Designing a minibinder against a Pseudomonas ricin B lectin domain-containing protein

The target is a ricin B lectin domain-containing protein from Pseudomonas.

Target sequence: MKKHPLTPDSTTPGQAPEQNSDRGPEDRRGPFRIYTDFDKKFCLGYRDATDCYLKTVTTGSDFFQEWMIEPWGESSCYIICAKSNLYLNGETKSALTPVRVLPDVNSLWRSWTYTEVGDGRLYFTCLKDNKILSLMLATTGAGIGVTTFIRNSSSPIANQKFYVWF

Starting binder: PDFRKMTPDEIVAYYRDRGYPITESLVESDQGEELTRWDIELGPDTRYVLYVFYFEDGSPPNMMLQLVN

Predicted complex (target, then binder):
Amino acid sequence: MKKHPLTPDSTTPGQAPEQNSDRGPEDRRGPFRIYTDFDKKFCLGYRDATDCYLKTVTTGSDFFQEWMIEPWGESSCYIICAKSNLYLNGETKSALTPVRVLPDVNSLWRSWTYTEVGDGRLYFTCLKDNKILSLMLATTGAGIGVTTFIRNSSSPIANQKFYVWF
Amino acid sequence: PDFRKMTPDEIVAYYRDRGYPITESLVESDQGEELTRWDIELGPDTRYVLYVFYFEDGSPPNMMLQLVN
């Protein structure tokens, strides 16, 4: 059984982020890439704009595809671009536009849970609206937008499954 | 097919031309937008679900293609 690096230790009690600034960056794990279930050659990232999309995995020339995970609850976290320190934010401009990276705003739009679905795969739920991080197309390739969307079944669909790994 | 190079109408046509069952419906987004939804049956437990927002001015539509299995 393959374990992802976010496997709960159950020794860290959950706390609301606005209550415990002393636990801030020292609790961050990473940097990680967030790979698609379709093809590990592609991962979540962005570049000069705030919109997030799939990028080709690189070994050192594009740091806008590496993320820190800062826990603040049992499986609740912030997802923070390691290079820019901007927060993955589920507030989209409409239901079919990308999620964005935004500054540290005290809002549930930047708050996520992660949940195991087997074989090292995870899905991510935005706490503000309970929508799930999703590829905008059921395929792979650089430039495919990443958004949040509802589930159509009792379990996450292929577009909503990711691997978190170094 | 390479969905990155296809419009929503091309995706639907591709599967319709190959005999896959397709059901069209209208749904409302969480933000109150009217979306067209196509369910494309690929097999007993597998389908594509395609959501499309068509602009009134004819601009290229936004889409979300899901693989449900």

Every structure and binding verdict here came from computation rather than experiment.

Variant 1. The binder received Ser25→Glu and Leu35→Gln. Ser25 had no steady target contact, while Leu35 lay against target Leu96. With both replacements, predicted engagement was severely impaired. The binder could not be placed reliably. Losing a hydrophobic partner for Leu96 may have mattered, but the two effects could not be separated.

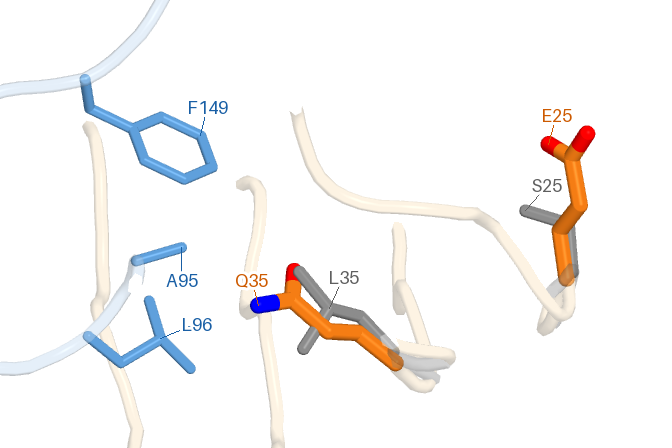
Leu35→Gln and Ser25→Glu overlaid on the earlier pose near target Ala95, Leu96 and Phe149, with old side chains gray, new ones orange and target residues blue. Dashes in these pictures mark polar contacts in a single prediction; the text counts only contacts that most of the models share.

Variant 2. This combined Phe3→Glu, Glu33→Phe and Leu67→Glu. Phe3 had rested on target Leu137, Glu33 grazed target Ser94 and Ala95, and Leu67's backbone hydrogen-bonded to target Asn159. In the prediction, the binder appeared to bind far less tightly. No dependable pose emerged, and any of the three could have been responsible.

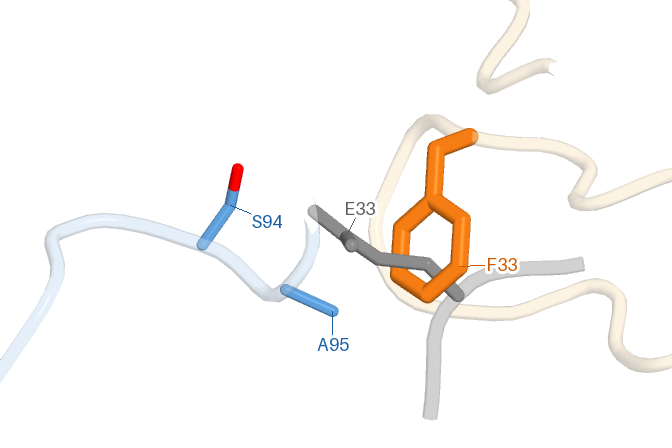
Glu33→Phe overlaid on the earlier pose beside target Ser94 and Ala95.

Variant 3. Glu33→Trp alone changed the second-strand residue that brushed target Ser94 and Ala95. Against the baseline, it ranked far lower for predicted binding. Its placement was uncertain. So slight an original contact explained little, though a large ring may fit poorly beside this target loop.

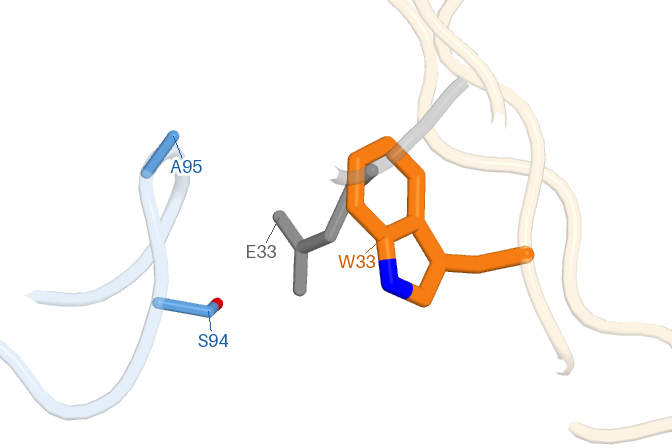
Glu33→Trp overlaid on the earlier pose beside target Ser94 and Ala95.

Variant 4. Leu65→Ser altered the binder's fourth strand. The leucine's backbone paired with target Met136 and Ala138 and bonded to Asn159, and it packed against target Leu137 and Ala138. With serine there, engagement was expected to be impaired. No reliable pose was found. Serine can make the same backbone bonds, so the leucine side chain probably helped hold them in place.

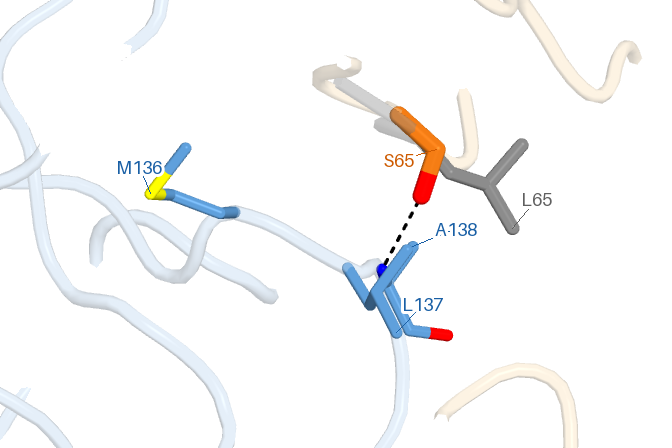
Leu65→Ser with target Met136, Leu137 and Ala138.

Variant 5. Met64→Leu changed a fourth-strand residue nestled among target Leu96, Leu135, Met136 and Phe149. The modelled binder appeared to bind far more tightly, and this became the baseline. Leu64 kept all those partners except Leu135. With no contact gained, the likely advantage was a shorter, less flexible side chain that suited the hydrophobic patch.

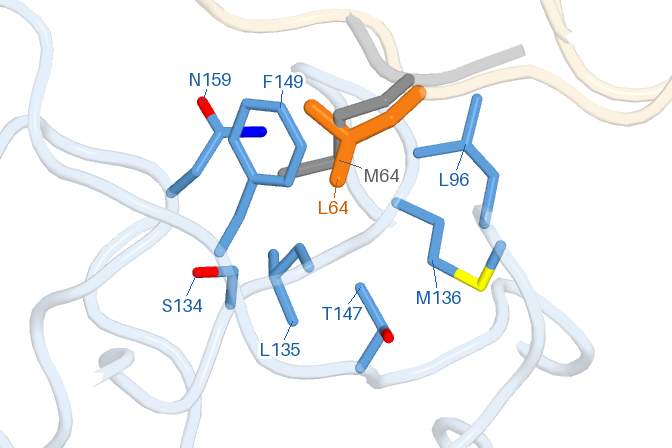
Met64→Leu among target Leu96, Leu135, Met136 and Phe149.

Variant 6. Leu35→Arg, Tyr51→Phe and Asn62→Trp came together. Leu35 and Asn62 had touched target Leu96, with Asn62 also bonding to the target's Ala95 backbone. Tyr51 lay on target Phe149 and hydrogen-bonded to Asn152. Compared with the baseline, predicted binding ranked far lower. The pose was unresolved. Added charge, a missing hydroxyl and extra bulk were all plausible causes.

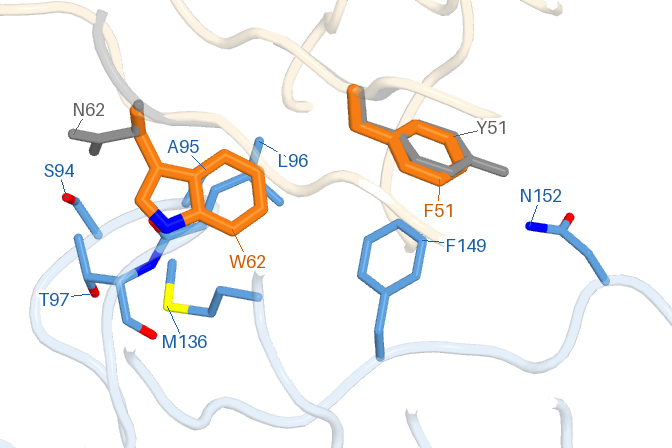
Asn62→Trp and Tyr51→Phe overlaid on the earlier pose near target Ala95, Leu96, Phe149 and Asn152.

Variant 7. Gln66→Asp replaced a fourth-strand residue that lay across target Phe149 and Ile157 and hydrogen-bonded to Asn152. Predicted engagement was greatly impaired. Asp66 bonded to target Asn152 and Asn159 and still touched Ile157, but it left Phe149, and binder Phe3 lost target Thr139. A short, charged side chain probably suited this partly hydrophobic site poorly, despite the extra hydrogen bond.

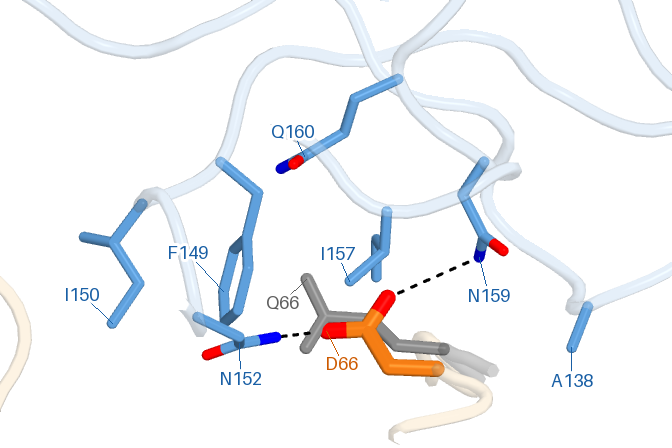
Gln66→Asp near target Phe149, Asn152, Ile157 and Asn159.

Variant 8. The replacements were Phe3→Tyr, Gln31→Asn and Asn62→Arg. Phe3 had touched target Leu137 and Thr139, Gln31 had no steady partner in this baseline, and Asn62 engaged target Ala95 and Leu96. With all three, the binder was predicted to bind more tightly, and they were carried forward. Tyr3 kept the same partners, Asn31 skimmed target Ser94 and Ala95, and Arg62 retained the old contacts while adding target Thr97. Arginine's reach may have helped, but it was not tested alone.

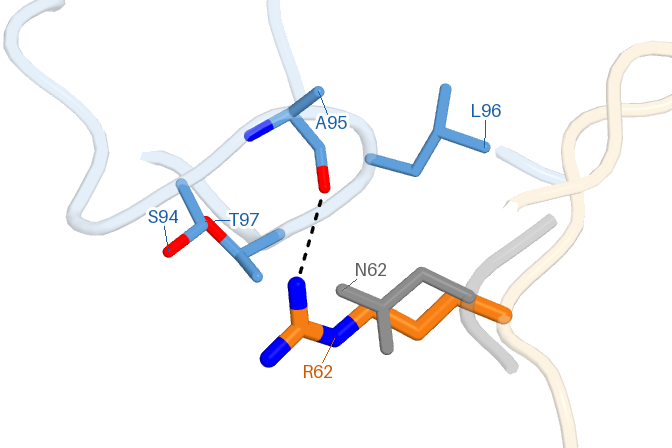
Asn62→Arg beside target Ser94, Ala95, Leu96 and Thr97.

Variant 9. Tyr51→Met removed a third-strand ring that touched target Leu96 and Phe149 and hydrogen-bonded to Asn152. Set against the baseline, it ranked far lower for computed binding. Met51 kept both hydrophobic contacts but not the bond. Binder Leu35 gained target Ala95, while binder Tyr3, Gln66 and Leu67 lost their links to target Thr139, Ile150 and Ala158, respectively. The rigid ring and its hydroxyl probably steadied the wider interface.

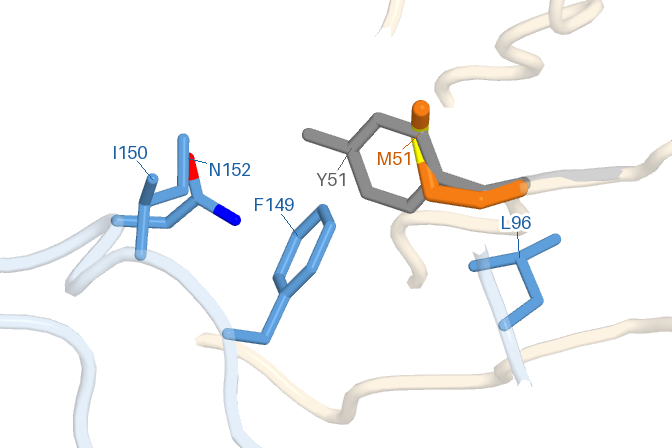
Tyr51→Met near target Leu96, Phe149 and Asn152.

Variant 10. Phe53→Leu was paired with Leu67→Gln. Phe53 had only brushed target Leu96, while Leu67 touched target Ala158 and bonded through its backbone to Asn159. Engagement was predicted to be enhanced, making this the baseline. Leu53 lightly touched target Ser94 through Leu96, and Gln67 added a backbone-to-backbone bond with Ala158. Binder Asn31 and Glu33 gained hydrogen bonds to the target's Lys93 backbone and Ser94, respectively. Binder Leu35 and Tyr51 left target Leu96, and binder Tyr48 left target Ala138. The binder seemed to settle into a better hydrogen-bonded position, though neither replacement could be credited alone.

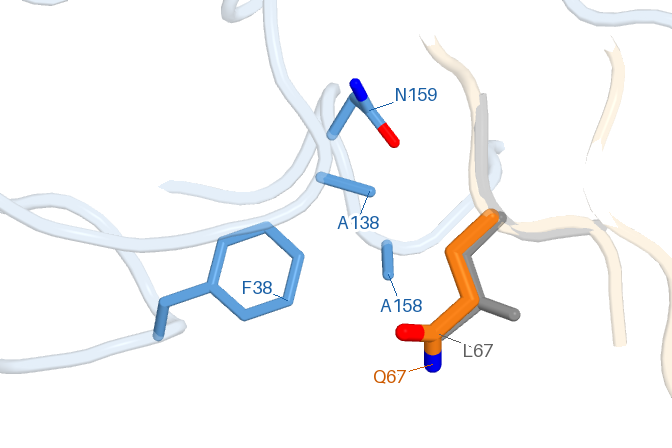
Leu67→Gln near target Phe38, Ala138, Ala158 and Asn159.

Variant 11. This brought together Asn31→Asp, Arg37→Met and Leu65→Gly. Asn31 had bonded to the target's Lys93 backbone, Arg37 bonded to target Asn152, and Leu65 paired with the target's Met136–Ala138 stretch. In the model, the binder appeared to bind much less tightly. It had no trustworthy pose. Losing Leu65 echoed variant 4, but the other replacements also removed hydrogen-bond donors.

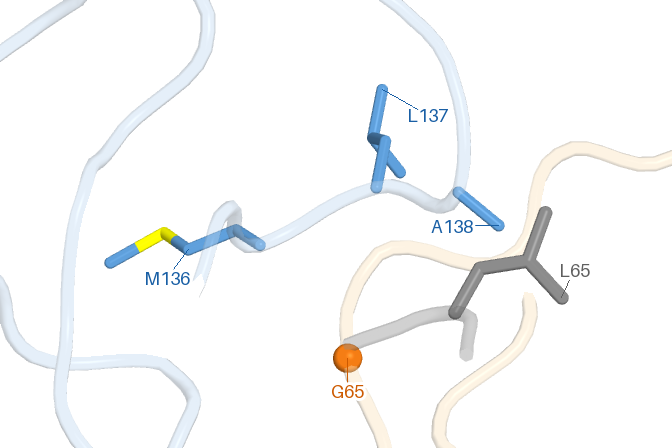
Leu65→Gly with target Met136, Leu137 and Ala138.

Variant 12. Tyr3→Phe reverted the loop residue lying on target Leu137 and Thr139. It ranked about level with the baseline for predicted binding, and Tyr3 stayed. Phenylalanine kept both contacts, suggesting that the ring did the work and the hydroxyl added little.

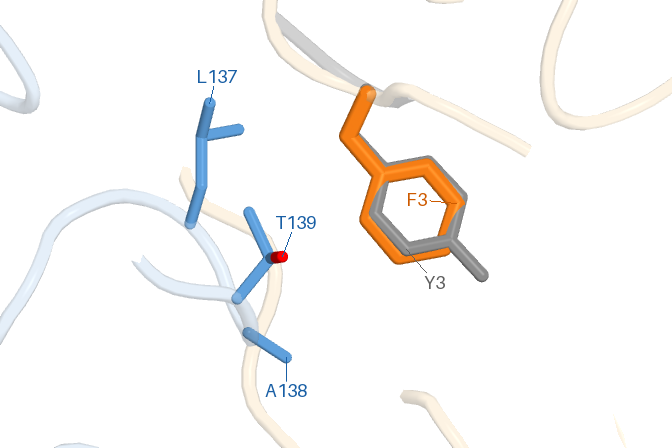
Tyr3→Phe beside target Leu137, Ala138 and Thr139.

Variant 13. Glu33→Tyr changed a residue that by now lay against target Ser94 and hydrogen-bonded to both it and the Ala95 backbone. With tyrosine, engagement was expected to be impaired. Tyr33 found no steady partner. Binder Asp30 lost its salt bridge to target Lys131, though it also escaped the like charge of Asp129, and binder Arg4 shifted from target Gly141 to Leu137. Fresh packing by binder Tyr51 and Leu53 apparently did not make up for the lost polar contacts.

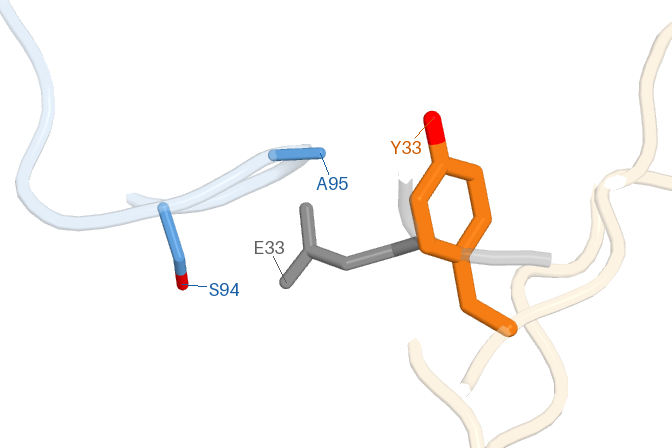
Glu33→Tyr beside target Ser94 and Ala95.

Variant 14. Glu33→Asn put a shorter, neutral residue in place of that same link to target Ser94 and Ala95. The binder was predicted to bind less tightly. Asn33 made no lasting contact, binder Asp30 and Arg4 changed as in variant 13, and binder Gln67 picked up target Phe38. Bulk alone therefore could not explain this position, and glutamate's length and charge probably both counted.

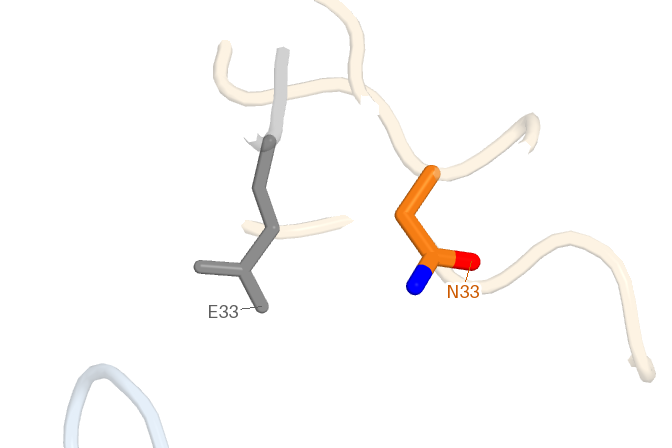
Glu33→Asn with the old binder overlaid on the new pose and no target residue near enough to draw.

Variant 15. Gln67→Ile replaced the residue that touched target Ala158 and made backbone bonds to it and Asn159. Relative to the baseline, predicted binding ranked lower. Ile67 kept the Asn159 bond but lost Ala158, instead joining binder Tyr48 against target Ala138. The branched side chain may have shifted the strand's end, trading a backbone bond for less useful packing.

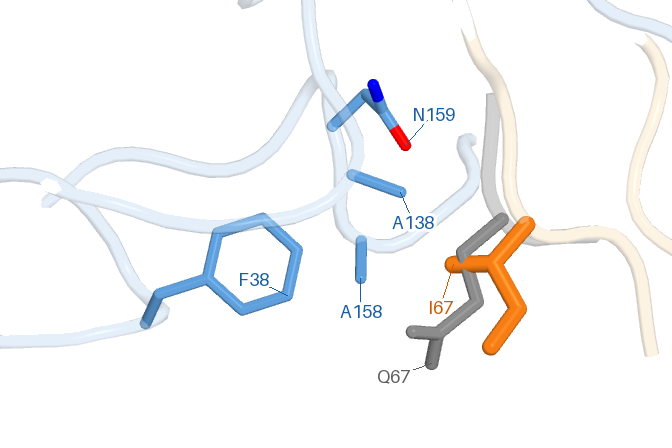
Gln67→Ile near target Phe38, Ala138, Ala158 and Asn159.

Variant 16. Leu65→Lys changed the residue that paired with the target backbone and packed against its Leu137 and Ala138. Predicted engagement was severely impaired. No convincing pose formed. Together with the serine and glycine variants, this suggested that the site needed an uncharged hydrophobic side chain, and that length was no substitute.

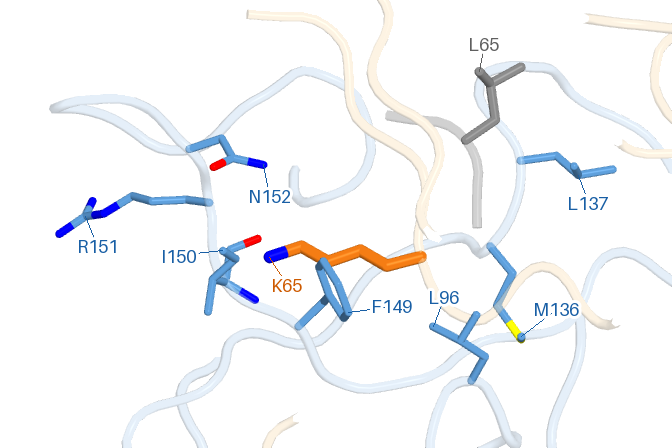
Leu65→Lys overlaid on the earlier pose near target Leu96, Met136, Leu137 and Phe149.

Variant 17. Gln66→Glu kept the shape of a residue that touched target Phe149 and Ile157 and bonded to Asn152 and the Ile150 backbone. The modelled binder appeared to bind less tightly. Glu66 preserved the packing but lost both bonds, while binder Asn31 and Leu35 lost target Lys93 and Ala95, respectively. Glutamate cannot donate a hydrogen bond as the amide does, so with variant 7 this pointed to a need for both reach and a neutral amide.

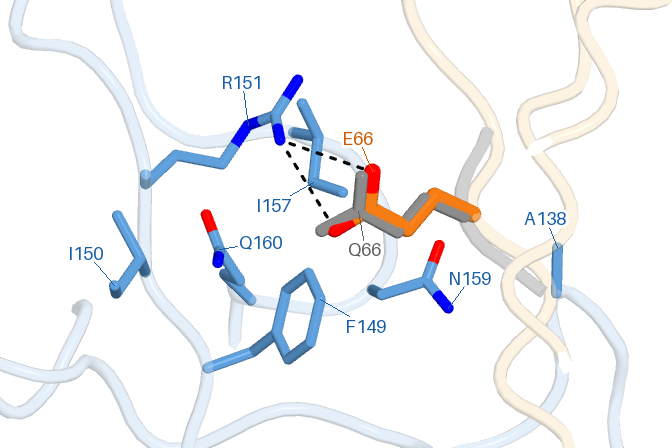
Gln66→Glu near target Phe149, Ile150, Ile157 and Asn159.

Variant 18. Arg4→Leu shortened a loop residue lying against target Gly141 and Ile144. Benchmarked against the baseline, it ranked far lower for predicted binding. Leu4 touched target Leu137 instead, and binder Gln67 lost its backbone bond to target Ala158. Arginine had shown no salt bridge, so its reach to this target loop may have been what mattered.

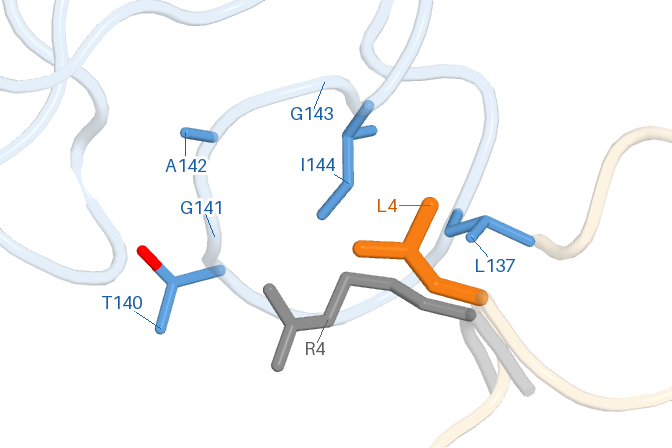
Arg4→Leu near target Leu137, Gly141 and Ile144.

Variant 19. Asn31→Gln reverted the loop residue bonded to the target's Lys93 backbone. Engagement was expected to be roughly preserved, and the baseline stood. Gln31 bonded to the target's Thr92 backbone and touched Lys93 and Ser94, while binder Arg4 lost target Gly141. Either amide apparently could find a backbone partner here.

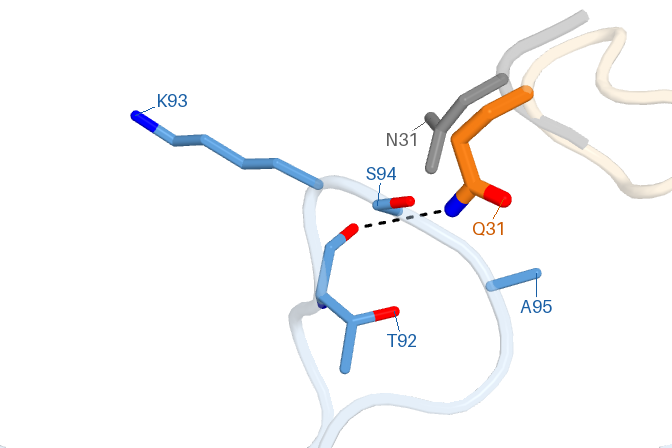
Asn31→Gln beside target Thr92, Lys93, Ser94 and Ala95.

The best design overall was variant 10, carrying Phe3→Tyr, Gln31→Asn, Phe53→Leu, Asn62→Arg, Met64→Leu and Leu67→Gln. Its modelled interface was confident, and its predicted binding was far better than the starting binder's.

Final binder: PDYRKMTPDEIVAYYRDRGYPITESLVESDNGEELTRWDIELGPDTRYVLYVLYFEDGSPPRMLLQQVN

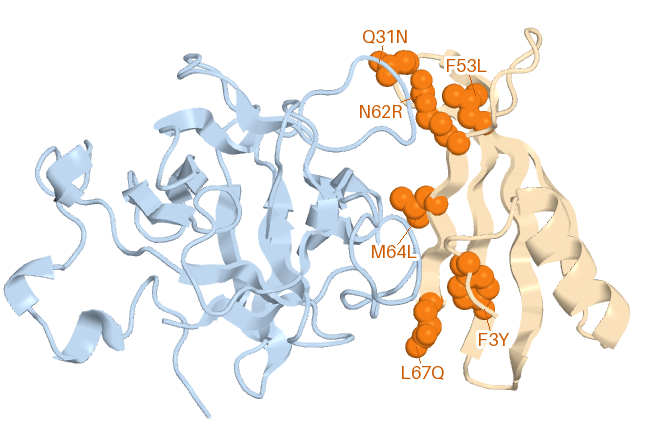
The final complex, with the target pale blue, the binder pale orange and side chains that differ from the start as orange spheres.

The predictions favored a binder anchored by its fourth strand. That meant Leu64 on target Leu96, Met136 and Phe149, a hydrophobic Leu65 where the backbone paired with target Met136 and Ala138, and a long, neutral Gln66 reaching target Phe149, Ile150, Asn152 and Ile157. Gln67 extended the backbone bonding to target Ala158 and was preferred to isoleucine.

Around that strand, they favored binder Tyr51 for target Phe149 and Asn152, Glu33 for target Ser94 and Ala95, and Arg4 for target Gly141 and Ile144. Binder position 3 accepted phenylalanine or tyrosine, and position 31 either amide. Arg62 and Leu53 were supported only in combination with other replacements. The predictions argued against small or charged residues at binder position 65, acids at 66, aromatics or asparagine at 33, methionine at 51 and leucine at 4.